# Editing an antibody Fv against TPD1 protein homolog 1-like

Target, TPD1 protein homolog 1-like from Pentapetalae (possibly a single domain): MNRIGGECSKDDVAIYQGPTEPLPDGVPTYTVQILNVCASDCSISDIHVSCGWFSSARLVNPSVFRRIYYDDCLVNDGNALGPGDGISFQYANSFPYPLSVSAVSC

Starting Fv, with heavy and light chains each numbered sequentially: VH: QVQLKESGPGLVAPSQSLSITCTVSGFELSLYAVHWVRQPPGKGLEWLGMMFLDGSIVYNSALKSRLSISKDNSKSQVFLKMNSLQTDDTAMYYCASSDPRNPTALFYWGQGTSVTVSS VL: DIVMTQSPSSLAMSVGQKVTMNCKSSQSLLYDYNGYNALAWYQQKPGQSPKLLIYFASTRESGVPDRFIGSGSGTDFTLTISSVEAEDLADYFCQQGYEPPLTFGGGTKVEIK

Predicted starting complex, target first:
Amino acid sequence: MNRIGGECSKDDVAIYQGPTEPLPDGVPTYTVQILNVCASDCSISDIHVSCGWFSSARLVNPSVFRRIYYDDCLVNDGNALGPGDGISFQYANSFPYPLSVSAVSC
Amino acid sequence: QVQLKESGPGLVAPSQSLSITCTVSGFELSLYAVHWVRQPPGKGLEWLGMMFLDGSIVYNSALKSRLSISKDNSKSQVFLKMNSLQTDDTAMYYCASSDPRNPTALFYWGQGTSVTVSS
Amino acid sequence: DIVMTQSPSSLAMSVGQKVTMNCKSSQSLLYDYNGYNALAWYQQKPGQSPKLLIYFASTRESGVPDRFIGSGSGTDFTLTISSVEAEDLADYFCQQGYEPPLTFGGGTKVEIK
Repeated sequence: MNRIGGECSKDDVAIYQGPTEPLPDGVPTYTVQILNVCASDCSISDIHVSCGWFSSARLVNPSVFRRIYYDDCLVNDGNALGPGDGISFQYANSFPYPLSVSAVSC
Repeated sequence: QVQLKESGPGLVAPSQSLSITCTVSGFELSLYAVHWVRQPPGKGLEWLGMMFLDGSIVYNSALKSRLSISKDNSKSQVFLKMNSLQTDDTAMYYCASSDPRNPTALFYWGQGTSVTVSS
Repeated sequence: DIVMTQSPSSLAMSVGQKVTMNCKSSQSLLYDYNGYNALAWYQQKPGQSPKLLIYFASTRESGVPDRFIGSGSGTDFTLTISSVEAEDLADYFCQQGYEPPLTFGGGTKVEIK
């Protein structure tokens, strides 16, 4: 555990985001994928994302992705993502948010 | 039709606590962020904090130690509590809502409730 | 905290004249990721609550007359009333939504002669 945790970093979590089909009222939507891409078989937990004023007109499952505080969002309710594992969600907003990993635990 | 209405005590003694209720109608509280803003007499606007639609809160850091924001979705109400009031806390207190697509522009405002802090 | 500075503090105009007021922020309000500015303008008529006029620096809220024009980017923003009407007697405030705490300018008081 300590050895694996000591060998992972924020760079072992990848975030992909792209536009998807707007809601019927024309509000844009974006699909987000957050993946553990660690090549050395890391388990990564307590993943935090810098998310600014993140908000969605369509509820995002809070166990998947939720705001904790301004510019601080929690991935997977803090639970570990194993190697190659990830989460996916869709949000609705006038503009995409730049999402970047701010902290992890190994 | 979206409406917000503040209800508060009017007059509060120094060092006491303030409790204000914002009652919302015309949309679901679970779908909109709610902000608190105050305006001292003849002065500008000061943002106190906000509650996002998921219930998370951001406070004005200058006031964070004295503020508490909470909600009751079943009653369509948001609550502001402020402790240790002083005379310079005298102001009109507003609640306002933002569109989920733009959480930091204040699209709808209540009429405000006047709070005077005086012995 | 982002400081918002408005000028002039007051002005008086006749009906039909063009009104221009300025708002300056102590740092850029431009979001690189979407190209929009986190800047809103509010109107507050005597004895009333503020009313949103403009958001994202230049987008008019629904029901706001076309004579209200927001412009600018980065740190320098302008609200223009192209042909002022008697009902435009109010205080006008800018507000940044870039980062907490949300902050407002000191306001421009518009009087109609």

All structures and effects on binding described here are computed predictions, not laboratory measurements.

## The heavy-chain loops and their light-chain neighbours

Step 1. With the starting design as the reference, what does heavy T104A in CDR-H3 do?

Result: The variant ranks lower. Heavy T104 rests against target W53, and alanine offers that ring less surface. The variant cannot be placed reliably on the target, however, so the cause is uncertain.

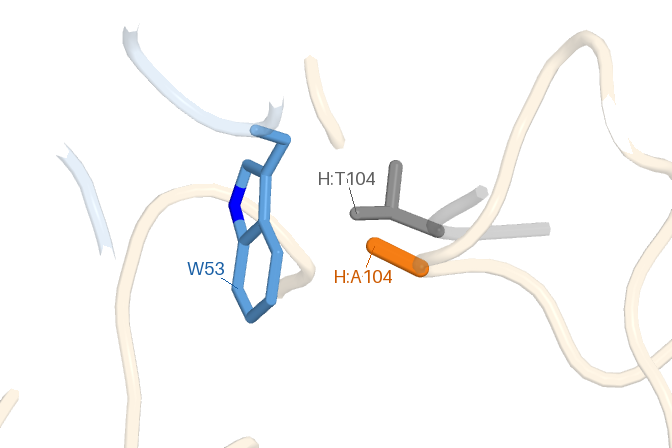
Heavy T104A beside target W53, with the old side chain gray, the new one orange and the target blue. Dashes in these pictures mark polar contacts in a single prediction; the text follows the consensus of the predictions, so the two can differ.

Step 2. How does heavy S56N/V58A in CDR-H2 fare with light Y36D in CDR-L1?

Result: It underperforms in silico. In the reference, heavy S56 meets target R67, heavy V58 meets target Y70, and light Y36 meets target F95. No dependable structure emerges, but reduced nonpolar cover for those aromatic rings is a plausible cost.

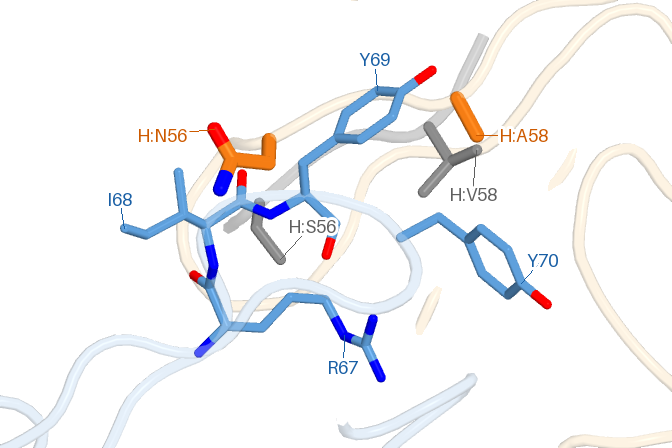
Heavy S56N/V58A laid onto the reference pose, near target R67, I68, Y69 and Y70.

Step 3. What follows from an aromatic ring in CDR-H2, through heavy I57F?

Result: This edit is predicted to be damaging. Heavy I57 only grazes target Y69, and the variant's placement is unclear, so the contacts do not explain the loss.

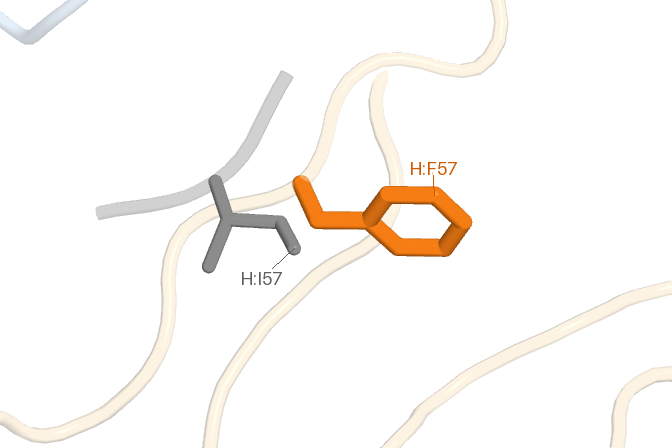
Heavy I57F, with no target residue close enough to draw.

Step 4. How does heavy P100V in CDR-H3 perform alongside light E99Q in CDR-L3?

Result: The pair is inferior by the score. Heavy P100 lies against target A57 and hydrogen-bonds through its backbone to target S55, while light E99 merely brushes target W53 and Y70. The new contacts are unresolved, and neither edit can be blamed alone.

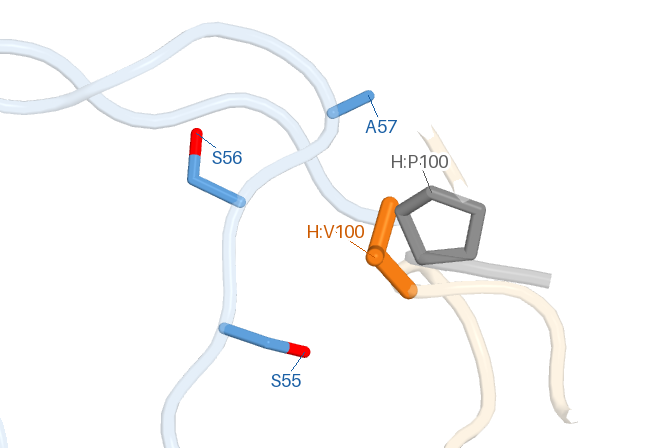
Heavy P100V near target S55, S56 and A57.

Step 5. What happens when CDR-H3 takes heavy P100V/P103L/T104A together?

Result: The design ranks higher and becomes the reference. Heavy V100 keeps the backbone hydrogen bond to target S55, adds one to target N93, and touches target S56 and A57. Heavy L103 reaches target W53 as well as S55, and heavy A104 still meets W53. Heavy R101 loses its contact with target V27.

Replacing proline frees a backbone NH and relaxes the loop's geometry, which may permit a closer fit. Heavy T104A and P100V both appear in earlier, lower-ranked variants, so context seems to matter, though nothing isolates heavy P103L.

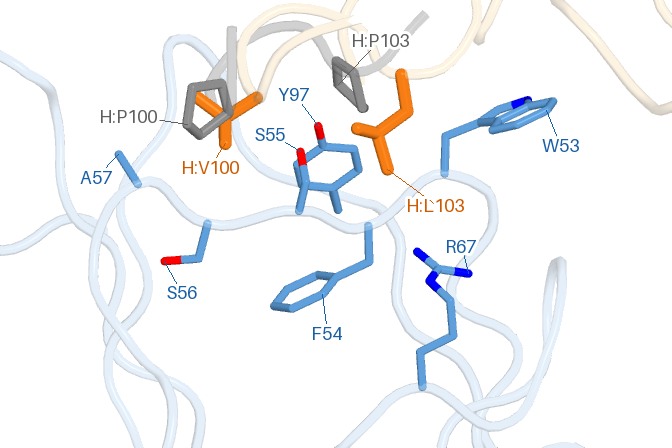
Heavy P100V/P103L with target residues including W53, S55, S56 and A57.

## Around target W53, N93 and R67

Step 6. What is the effect of light Y36D/Y98D/L102F, spanning CDR-L1 and CDR-L3?

Result: A much weaker binder is expected. In the reference, light Y36 lies against target F95, the backbone of light Y98 hydrogen-bonds to target W53 and Y70, and light L102 touches target W53. The variant has no trustworthy pose. Charges beside aromatic rings or crowding at W53 could each contribute.

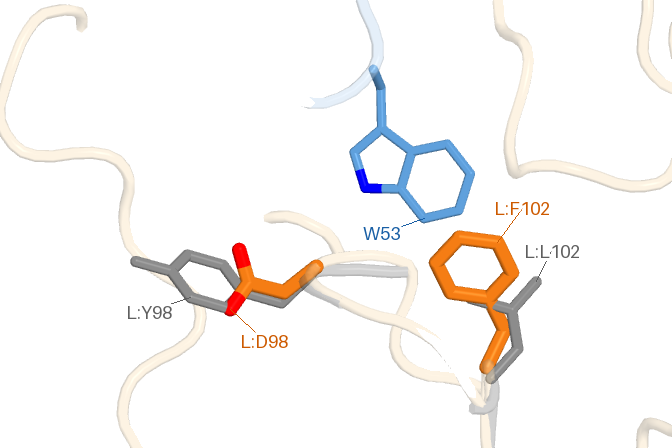
Light Y98D/L102F overlaid on the reference pose beside target W53.

Step 7. How does exchanging charge for a ring in CDR-H3, with heavy R101F, turn out?

Result: It outperforms the reference in silico and is carried forward. The arginine only skims target N93 and F95, whereas the phenylalanine settles against target V27, A57 and N93. This partly nonpolar patch probably suits a hydrophobic ring better than a flexible, charged chain. The gain comes even though light F56 loses contact with target F95.

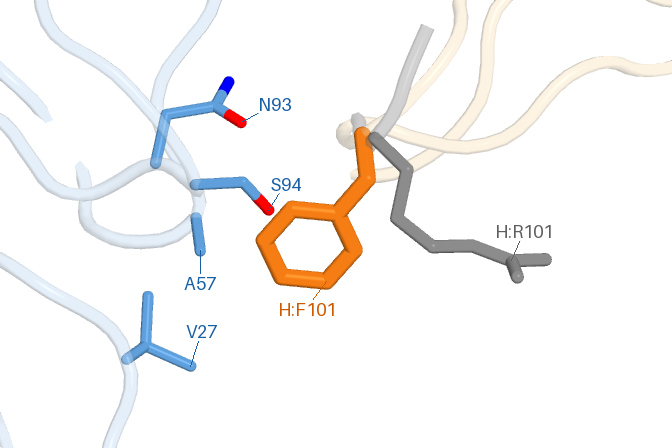
Heavy R101F among target V27, A57, N93 and S94.

Step 8. What comes of heavy E28S/S56T, in CDR-H1 and CDR-H2?

Result: The pair is predicted to be advantageous, and both edits join the reference. Heavy T56 retains the serine's contact with target R67 and adds target Y69, which heavy V58 ceases to touch. Threonine's extra methyl group may improve the fit. Heavy position 28 has no persistent contact before or after, but removing its charge could also matter.

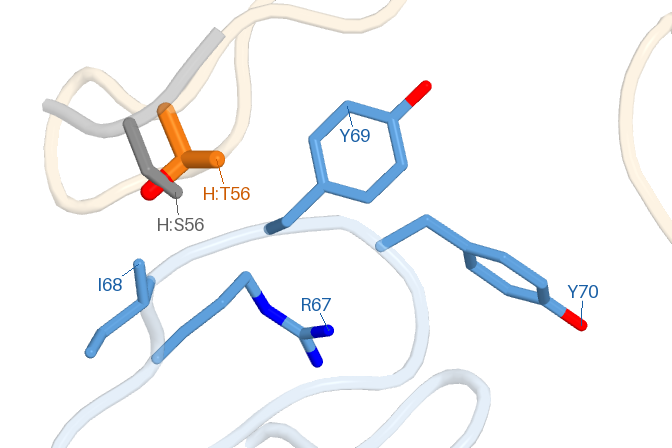
Heavy S56T alongside target R67, I68, Y69 and Y70.

Step 9. What does light Y31R in CDR-L1 change?

Result: The edit is predicted to be tolerated, ranking about level, and the reference stays. Tyrosine's hydrogen bond to target W53 gives way to glancing contacts with target W53 and Y70. Light E99 gains contact with target Y70, while heavy T56 loses target Y69. These shifts may roughly cancel.

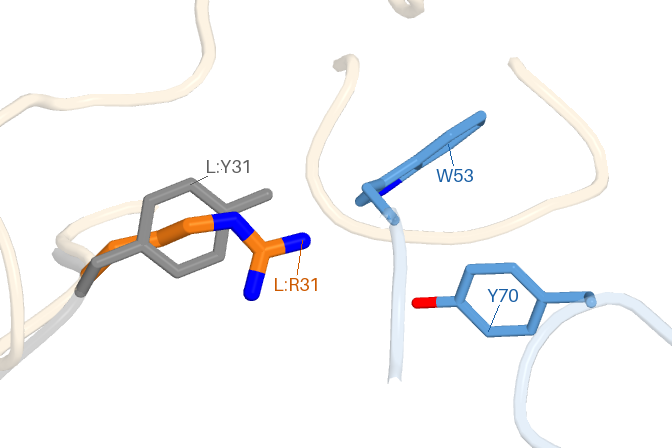
Light Y31R near target W53 and Y70.

Step 10. How do small polar side chains fare in CDR-H3, with heavy V100S/F101T?

Result: The variant ranks far lower. Heavy S100 keeps the backbone hydrogen bond to target S55 but loses that to N93. Heavy T101 touches target N93 without reaching V27 or A57. Heavy T56 also leaves target R67, and heavy V58 leaves target Y70. Lost hydrophobic cover is a likely cause, consistent with step 7, although the edits are not separated.

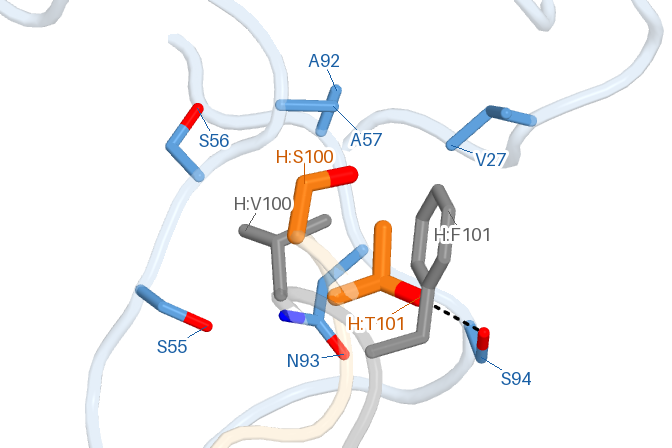
Heavy V100S/F101T with target residues including V27, S55, A57 and N93.

## The light-chain loops and adjoining CDR-H3

Step 11. What happens when heavy T56I accompanies light Y33L/P100M?

Result: The combination is far inferior by the score. In the reference, heavy T56 contacts target R67 and Y69, light Y33 lies against target P98, and light P100 meets target W53 and Y70. The edits remove a hydroxyl, an aromatic face and a backbone constraint in CDR-L3. Any might matter, but the modelled complex is too uncertain to tell.

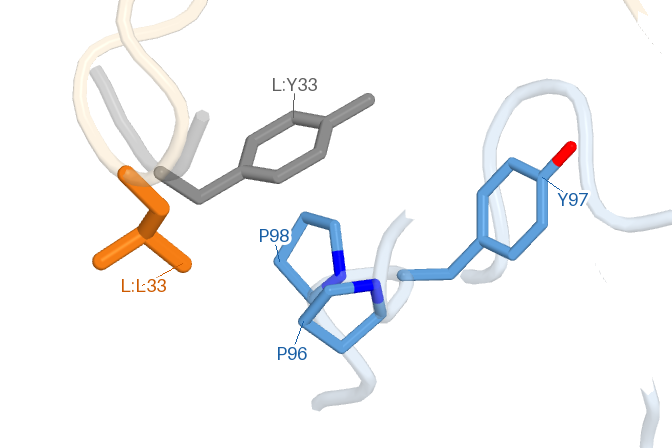
Light Y33L laid onto the reference pose near target P96, Y97 and P98.

Step 12. What does added bulk in CDR-H3 do, through heavy V100L/A104L?

Result: It is predicted to be severely damaging. Heavy V100 makes backbone hydrogen bonds to target S55 and N93, and heavy A104 sits against target W53. Leucine may be too large at either position, though no reliable pose is available to confirm crowding.

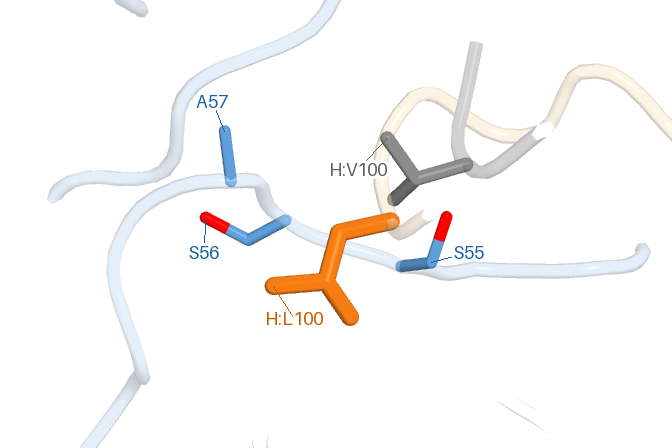
Heavy V100L beside target S55, S56 and A57.

Step 13. How does light N34V/P100L, in CDR-L1 and CDR-L3, compare with the reference?

Result: It underperforms by a wide margin in silico. Light N34 ordinarily touches target F95, and light P100 touches target W53 and Y70. Their replacements cannot be located with confidence. As in step 11, losing proline may disturb CDR-L3, but neither step tests that alone.

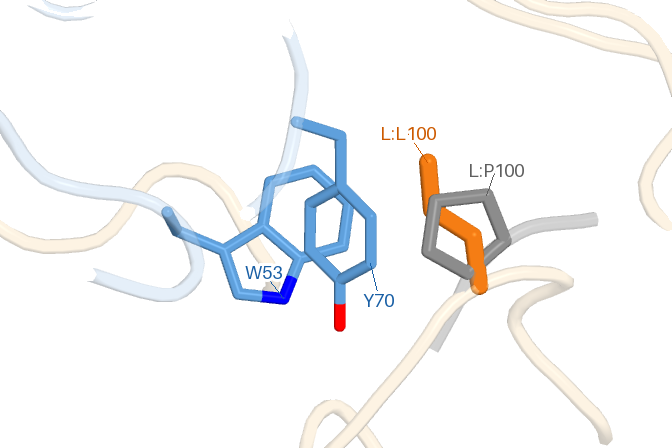
Light P100L near target W53 and Y70.

Step 14. What follows from heavy V100L/L103Y together with light Y33W?

Result: This design is expected to be a far weaker binder. Heavy L100 touches target A57 but lacks the backbone hydrogen bonds to target S55 and N93. Heavy F101, T56 and V58 lose target A57, Y69 and Y70, respectively.

There are gains too. Heavy Y103 keeps leucine's contacts and hydrogen-bonds to target S55, light W33 reaches target F95 as well as P98, and heavy D54 forms a salt bridge with target R67. Heavy F101 meets target S94, and the light Y98 backbone bonds to target Y70. New contacts apparently do not compensate for an altered CDR-H3 fit.

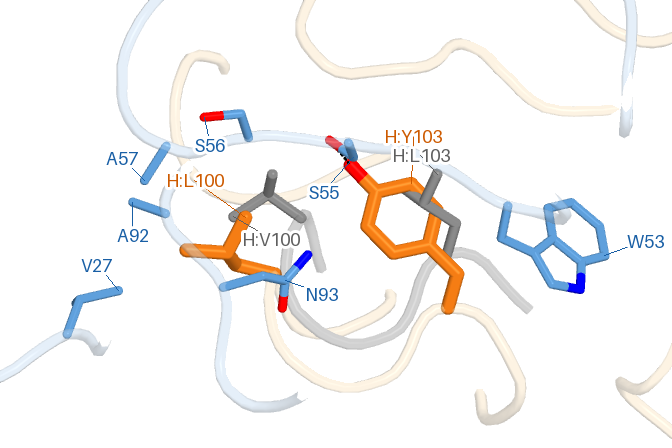
Heavy V100L/L103Y with target residues including W53, S55, A57 and N93.

Step 15. What does light G97Y do in CDR-L3?

Result: The edit ranks far lower. Light G97 hydrogen-bonds through its backbone to target W53. Glycine fits tight spaces and allows unusual backbone angles, so tyrosine may disrupt this arrangement, although the variant yields no credible pose to check.

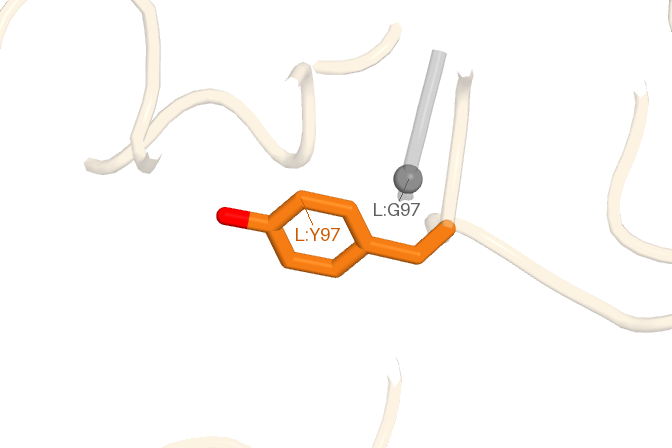
Light G97Y, with no target residue near enough to show.

## The whole interface

The best design is the reference from step 8, carrying heavy E28S/S56T/P100V/R101F/P103L/T104A and an unchanged light chain. It ranks far higher than the start, and its interface is predicted with moderate confidence.

Final sequence: VH: QVQLKESGPGLVAPSQSLSITCTVSGFSLSLYAVHWVRQPPGKGLEWLGMMFLDGTIVYNSALKSRLSISKDNSKSQVFLKMNSLQTDDTAMYYCASSDVFNLAALFYWGQGTSVTVSS VL: DIVMTQSPSSLAMSVGQKVTMNCKSSQSLLYDYNGYNALAWYQQKPGQSPKLLIYFASTRESGVPDRFIGSGSGTDFTLTISSVEAEDLADYFCQQGYEPPLTFGGGTKVEIK

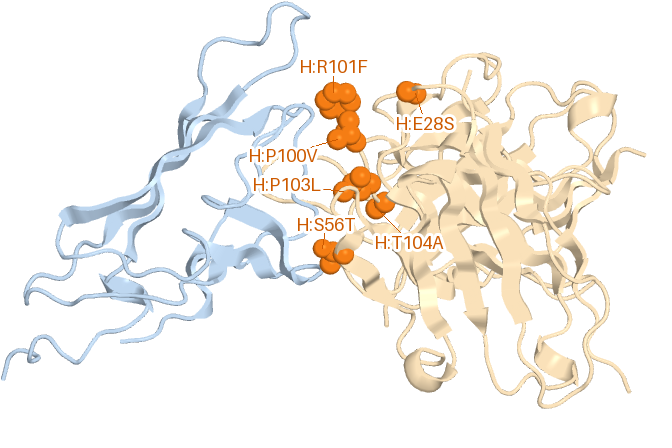
The final complex, with the target pale blue, the binder pale orange and side chains that differ from the start as orange spheres.

The predictions favor a binder that surrounds target W53. Heavy M50, F52, L103 and A104 and light P100 and L102 supply nonpolar surface, while the backbones of light G97 and Y98 supply hydrogen bonds. The bond from light Y31 appears replaceable.

In CDR-H3, they favor valine at heavy 100, its backbone bonded to target S55 and N93, in combination with heavy L103 and A104. At heavy 101, they favor an aromatic ring over target V27, A57 and N93. Heavy F52, the compact polar T56 and the nonpolar V58 cover target R67, Y69 and Y70. The light-chain aromatics Y33 and Y36, with light N34, cover target P98 and F95.

The predictions argue most directly against a bulky ring at light 97 and, less strongly, phenylalanine at heavy 57. On evidence from combined edits only, they also disfavor aspartate at light 36, replacing light Y33 or P100, leucine at heavy 100 or 104, and small polar residues at heavy 100 and 101.